# Editing a nanobody against a SiaC family protein

The target is a SiaC family regulatory phosphoprotein domain-containing protein from Bacteroidota: MKELIIDKTNSTPSVEFSAETGHLKIDGRSIPENPGDFFERLLDWIDQYYKNPAEVTRFDLNLEYVNSGSSKYLLGIFRILKRKQDEGYKCIINWYYEEDDEAIFSLGEHYKTSVRLPFNLIEYIQ

The starting binder is a nanobody (VHH) of 116 residues: QVQLVESGGGLVQPRGSLRLSCAASGFTFSNYVMSWYRQAPGKEREMVSTIYNSGDIKNYSDSVKGRFTISRDNAKNTVYLHMNSLKPEDTAVYYCNADNFRRNPWGQGTQVTVSS

Structure prediction before any mutation:
Amino acid sequence: MKELIIDKTNSTPSVEFSAETGHLKIDGRSIPENPGDFFERLLDWIDQYYKNPAEVTRFDLNLEYVNSGSSKYLLGIFRILKRKQDEGYKCIINWYYEEDDEAIFSLGEHYKTSVRLPFNLIEYIQ
Amino acid sequence: QVQLVESGGGLVQPRGSLRLSCAASGFTFSNYVMSWYRQAPGKEREMVSTIYNSGDIKNYSDSVKGRFTISRDNAKNTVYLHMNSLKPEDTAVYYCNADNFRRNPWGQGTQVTVSS
């Protein structure tokens, strides 16, 4: 299965999803005017990926800003991962936030309590 | 300073055992996914085993499943590789790797030699 690589923009994060390693990475700002145009590509890729996934899926998220539309799509992705965990597929969520970014931290806490997944809140200092 | 220091390598007979250790410093250890890689002469570096943040989830290459066990002690900032039933093809330099998305440091490596 081909990797999904999307370059970062001022309003959308970079994406690097590898089916071979099961390492899924999202990095940057997520404030698109039309979140569906961006996130539907990710959802389509994830659906295909889970037809033959890696033994462990690692999802790393390093987000600076997340608008409400993006936050709803991210919850949808986490719910897909939860359903796959219930089917026996292993996954781990690493949610990164800067020390002073209470909004991103609080969003991560919300996801962690809303879905029962291995979910780590990881603070960057500086 | 971020540092990874491997130890425990050496010379061992086939079907023997070794325990490798990797001591980490200069970062919050539990935030890192830890891995062992190895590189035999003339070969590319390959993943041996990965242990995720809390240590509850682990992954092994097919070549070592059932023979090697990875573990971590987050209180001691140390990851271990218990190697059993060693074979000549396990001869390599073994490297410790840490990855927290932002940083991906490597250790200097420890030699494991399995001689007949």
């Amino acid at each position: 299965m081909k990797e999904l690589i999307i370059d970062k923009t001022n309003s959308t994060p970079s994406v690097e999803f590898s089916a071979e390693t099961g390492h899924l990475k999202i990095d940057g700002r997520s404030i698109p005017e039309n979140p569906g145009d961006f996130f539907e590509r990710l959802l389509d890729w994830i659906d295909q990926y889970y037809k033959n996934p890696a033994e462990v899926t690692r999802f790393d998220l390093n987000l600076e800003y997340v608008n409400s539309g993006s936050s709803k799509y991210l919850l949808g992705i986490f719910r897909i991962l939860k359903r796959k965990q219930d089917e026996g597929y292993k996954c781990i969520i690493n949610w990164y936030y800067e020390e002073d970014d209470e909004a991103i931290f609080s969003l991560g806490e919300h996801y962690k309590t809303s879905v029962r997944l291995p979910f780590n809140l990881i603070e960057y200092i500086q | 300073q971020v540092q990874l220091v491997e130890s425990g390598g050496g010379l061992v007979q086939p079907r023997g055992s070794l325990r490798l250790s990797c001591a980490a410093s200069g970062f919050t250890f539990s935030n890192y996914v830890m891995s062992w890689y190895r590189q035999a002469p003339g070969k590319e570096r390959e993943m041996v085993s990965t242990i995720y943040n809390s240590g509850d989830i682990k992954n092994y290459s097919d070549s070592v499943k059932g023979r090697f066990t990875i573990s971590r002690d987050n209180a001691k900032n140390t990851v271990y590789l218990h190697m059993n039933s060693l074979k000549p093809e396990d001869t390599a330099v073994y490297y410790c790797n840490a990855d927290n998305f932002r940083r991906n440091p490597w250790g200097q490596g420890t030699q494991v030699t399995v001689s007949s």

The site lies mostly on target strands, where I92, Y96 and I122 sit among charged and polar residues such as R58, D60 and N120. Neighboring loops add E55, V56 and Y124. Residues are numbered sequentially along each chain, not by an antibody scheme. All structures and outcomes here come from computation, not from experiment.

## Design 1: Y52I

Binder Y52, in CDR2, rests against target V56, R58 and I92. What happens when isoleucine replaces it?

Result: Predicted binding is far weaker, and no reliable pose emerges. Isoleucine is hydrophobic, but probably cannot span three residues as the broad ring does.

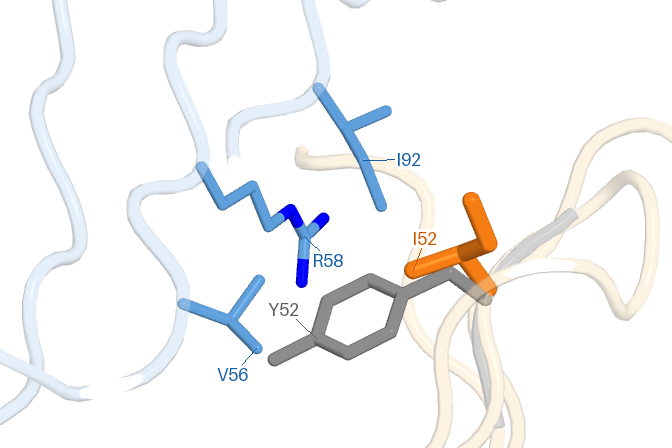
Y52I overlaid on the earlier pose beside target V56, R58 and I92, with the old side chain gray, the new one orange and target residues blue. Dashes in these pictures mark polar contacts in a single prediction; the text counts only contacts that most of the models share.

## Design 2: N100T

Binder N100, in CDR3, forms a backbone hydrogen bond with target Y96. How does threonine fare here?

Result: Predicted affinity decreases sharply, and the binder's placement becomes uncertain. Threonine branches close to the backbone and may disfavor the loop shape that this bond needs.

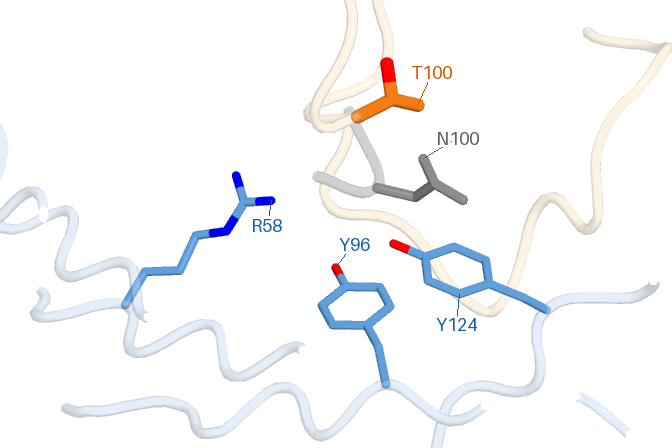
N100T overlaid on the earlier pose, with target R58, Y96 and Y124.

## Design 3: N31Q

In CDR1, binder N31 lies against target I122. What does lengthening it to glutamine do?

Result: The design is far inferior by the score and has no dependable pose. The amide is preserved, so the extra length is the likely problem.

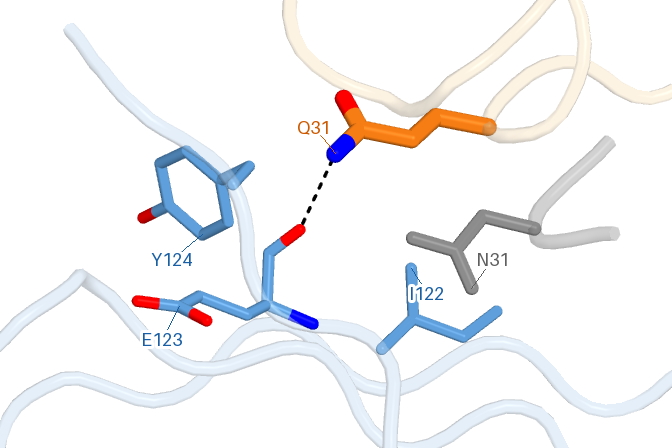
N31Q with target I122, E123 and Y124.

## Design 4: V33L

Binder V33, also in CDR1, packs against target R58. How does leucine compare?

Result: This variant is predicted to bind much worse and cannot be docked with confidence. Leucine reaches farther and may crowd the arginine.

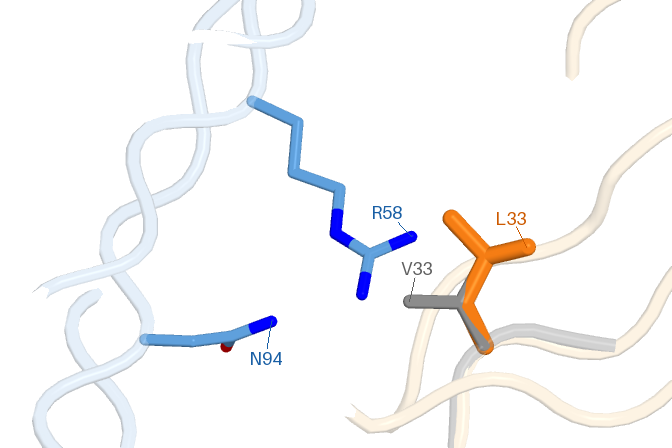
V33L overlaid on the earlier pose, with target R58 and N94.

## Design 5: D99E

Binder D99, in CDR3, forms a salt bridge with target R58. What if the acid is one carbon longer?

Result: Predicted affinity decreases steeply, leaving no trustworthy pose. The charge is unchanged, which suggests that a long side chain fits poorly here.

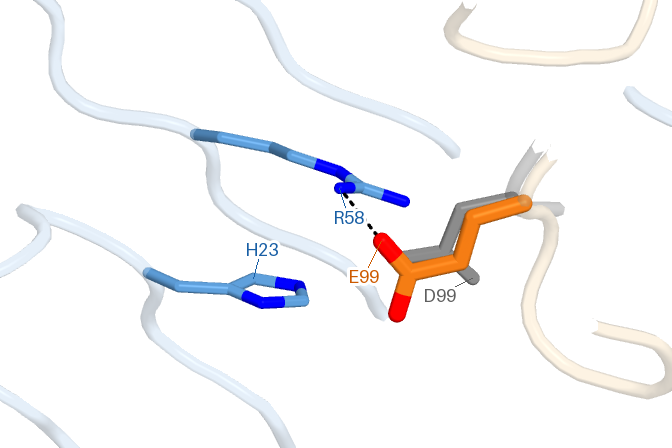
D99E with target H23 and R58.

## Design 6: N31A

What follows when binder N31, which contacts target I122, is trimmed to alanine?

Result: Predicted binding is weaker. A31 only grazes target Y96 and I122, so a methyl group seems too small to maintain the packing.

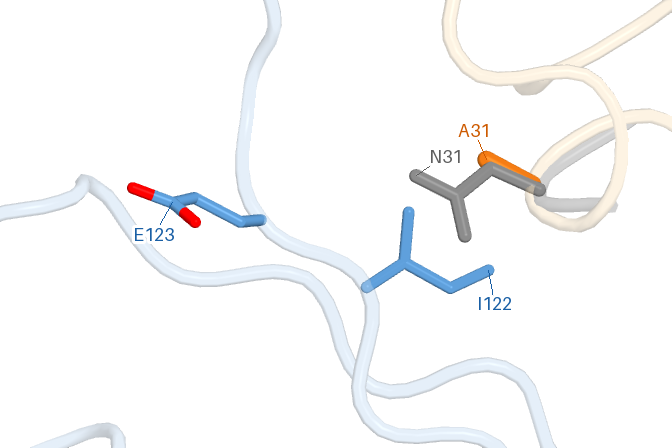
N31A with target I122 and E123.

## Design 7: N53D

Binder N53, in CDR2, sits against target N120. What is the effect of turning its amide into an acid?

Result: The variant is far inferior by the score, with no convincing pose. Aspartate keeps the shape but loses a hydrogen-bond donor, and its charge may be costly near target I92 and I122.

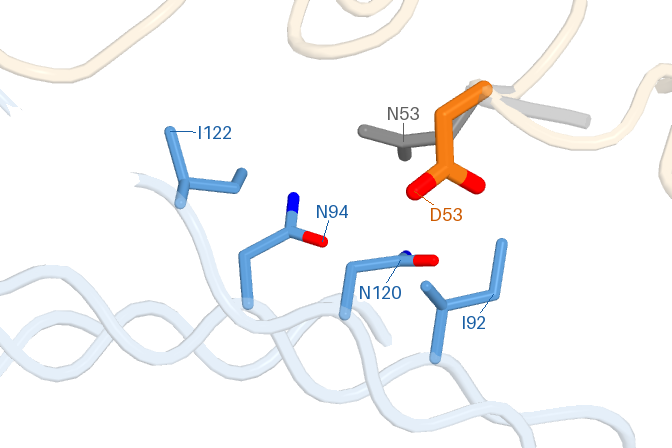
N53D overlaid on the earlier pose, with target I92, N94, N120 and I122.

## Design 8: V33P

How does proline behave in place of binder V33, against target R58?

Result: Predicted binding is much weaker, and the pose is unresolved. Proline removes a backbone NH and restricts the chain, which may distort the end of CDR1.

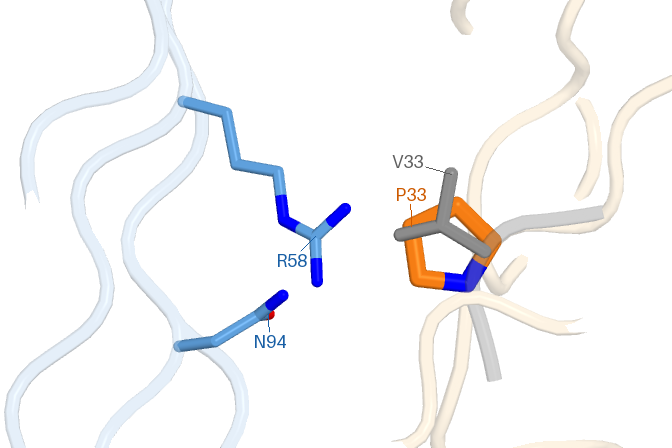
V33P overlaid on the earlier pose, with target R58 and N94.

## Design 9: V33G

Glycine removes the side chain with which binder V33 meets target R58. What does that do?

Result: Predicted affinity decreases greatly, and no firm pose is found. The arginine presumably loses its support, and the binder's backbone may loosen.

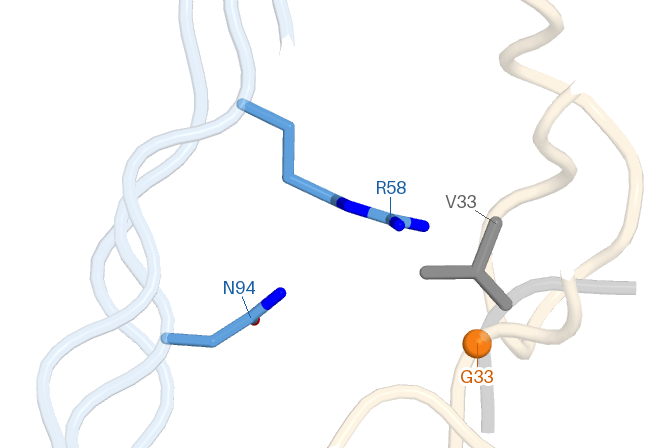
V33G with target R58 and N94.

## Design 10: K58T

The binder's K58, in CDR2, only brushes target V56. What does threonine change?

Result: This design is predicted to bind better than the start and becomes the best design so far. T58 makes only glancing contact with target V56 and K90, which does not explain the gain. Removing a positive charge near K90 may help.

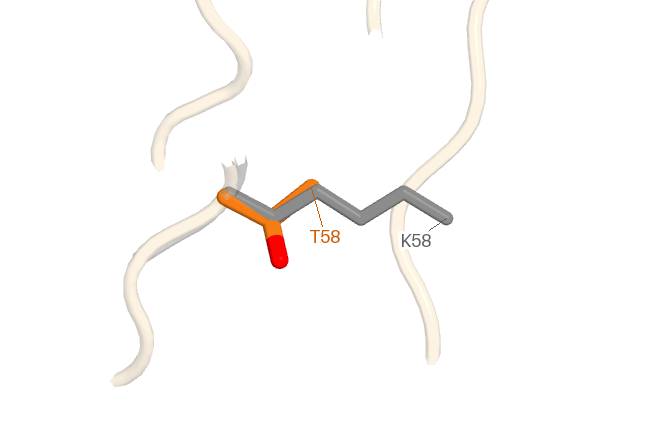
K58T, with no target residue close enough to be drawn.

## Design 11: G55S

Binder G55, in CDR2, has no consistent contact with the target. With K58T in place, what does serine do here?

Result: Predicted affinity increases, and K58T/G55S is now the best design so far. S55 makes no lasting contact either, while binder N53 stops packing against target N120 and binder R102 loses its salt bridge to target E98. The contacts do not account for the improvement, though serine may steady the loop.

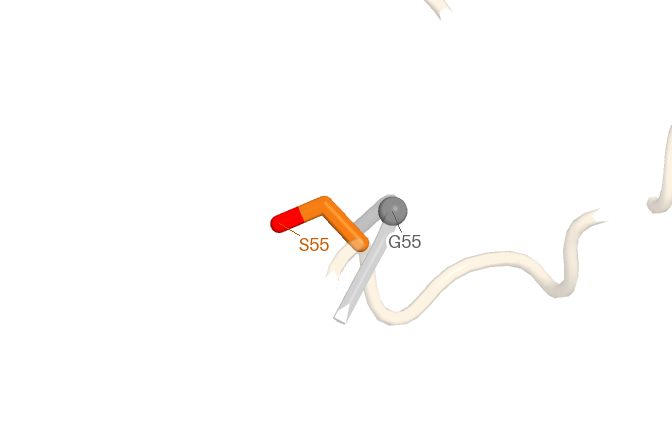
G55S, with no target residue near enough to be shown.

## Design 12: S54N

Binder S54, in CDR2, lightly touches target I92. How does asparagine compare?

Result: Predicted binding is about the same, so S54 stays. N54 skims target N120 instead, and the salt bridge from binder R102 to target E98 returns. That bridge appears to matter little, since it comes and goes without tracking the outcome.

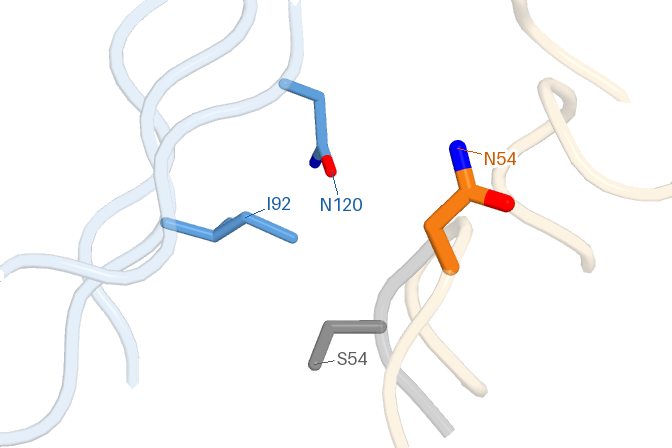
S54N with target I92 and N120.

## Design 13: Y52N

What happens when a small polar amide replaces binder Y52 across target V56, R58 and I92?

Result: The design is predicted to bind far worse than the best design so far and lacks a credible pose. Like isoleucine, asparagine probably leaves much of this patch uncovered.

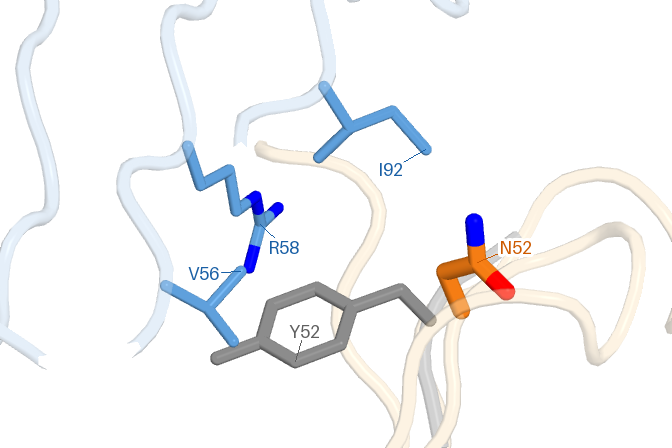
Y52N overlaid on the earlier pose, with target V56, R58 and I92.

## Design 14: V33I

Isoleucine keeps the branching of binder V33 and adds one carbon. How does it fare against target R58?

Result: It is inferior by the score. I33 still packs against R58, so the contacts alone do not explain the loss. Taken with leucine, proline and glycine, it suggests a space closely fitted to valine.

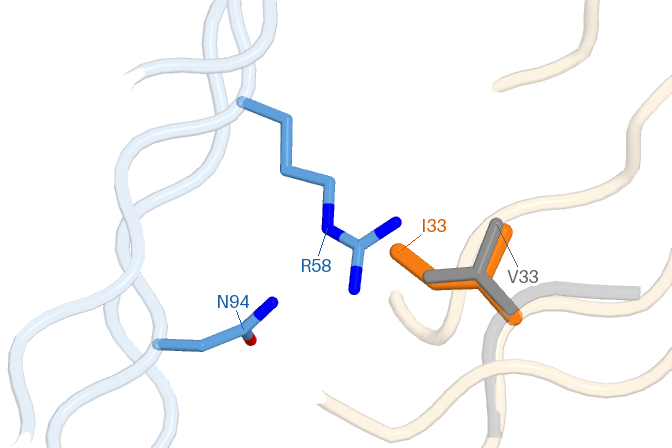
V33I with target R58 and N94.

## Design 15: D99S

What if binder D99, the salt-bridge partner of target R58, becomes a neutral serine?

Result: Predicted binding is stronger, making K58T/G55S/D99S the best design so far. S99 forms hydrogen bonds with R58, one involving backbone. Binder S54 gains a hydrogen bond to target N120. Binder F101 trades target K25 for Y124, which binder R102 releases. Given the glutamate result, a short side chain may matter more than charge, perhaps by letting CDR3 settle closer.

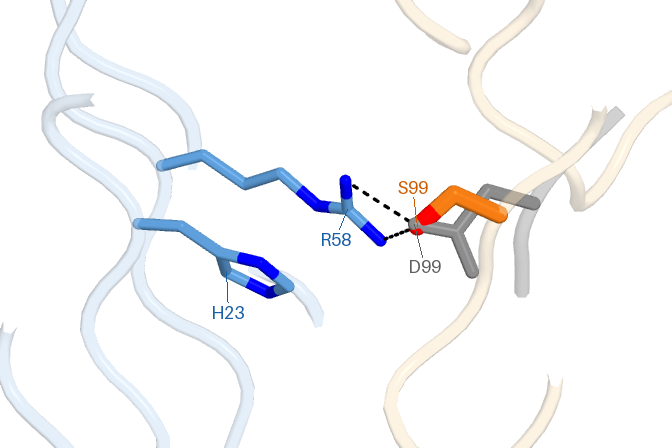
D99S with target H23 and R58.

## Design 16: N31D

Binder N31 still leans on target I122. What does the similarly sized aspartate do?

Result: Predicted affinity is essentially unchanged, and N31 is retained. D31 keeps the I122 contact. Binder F101 leaves target Y124, picks up K25 and I26, and forms a backbone hydrogen bond with Y96. Alongside glutamine and alanine, this suggests that size counts for more than charge at position 31.

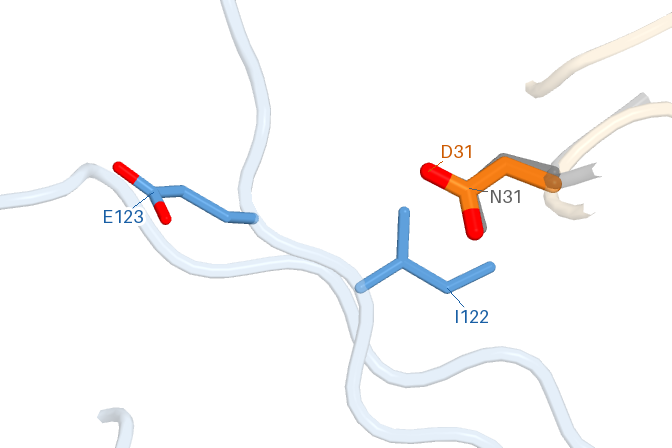
N31D with target I122 and E123.

## What this target wants

The best design overall is design 15, K58T/G55S/D99S. Its interface is modelled with confidence, and it is predicted to bind far better than the start.

Final sequence: QVQLVESGGGLVQPRGSLRLSCAASGFTFSNYVMSWYRQAPGKEREMVSTIYNSSDITNYSDSVKGRFTISRDNAKNTVYLHMNSLKPEDTAVYYCNASNFRRNPWGQGTQVTVSS

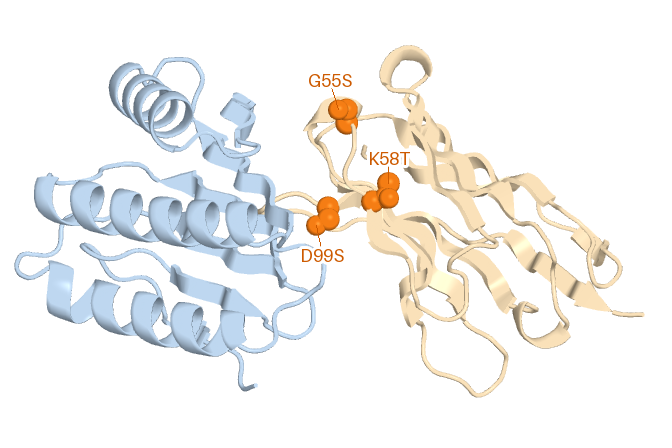
The final complex, with the target pale blue, the binder pale orange and the side chains that differ from the start as orange spheres.

The predictions favor a binder that surrounds target R58 with three closely fitted side chains: a broad tyrosine at 52 that also covers target V56 and I92, a valine at 33, and a small hydrogen-bonding serine at 99. They favor an asparagine-sized residue at 31, against target I122, and asparagine over aspartate at 53, which in the final model hydrogen-bonds to target N94. Away from the main contacts, they prefer serine at binder 55 and threonine at binder 58.

Binder F101 lies across target D27, D60, N62, Y96 and Y124, binder I57 meets target V56, and the framework's K65 pairs with target E55. None of these three was edited, so their requirements are untested.

The changes to avoid, by these predictions, are shrinking binder Y52, altering the size or shape of V33 or N31, lengthening residue 99, and placing an acid at 53 or a threonine at 100.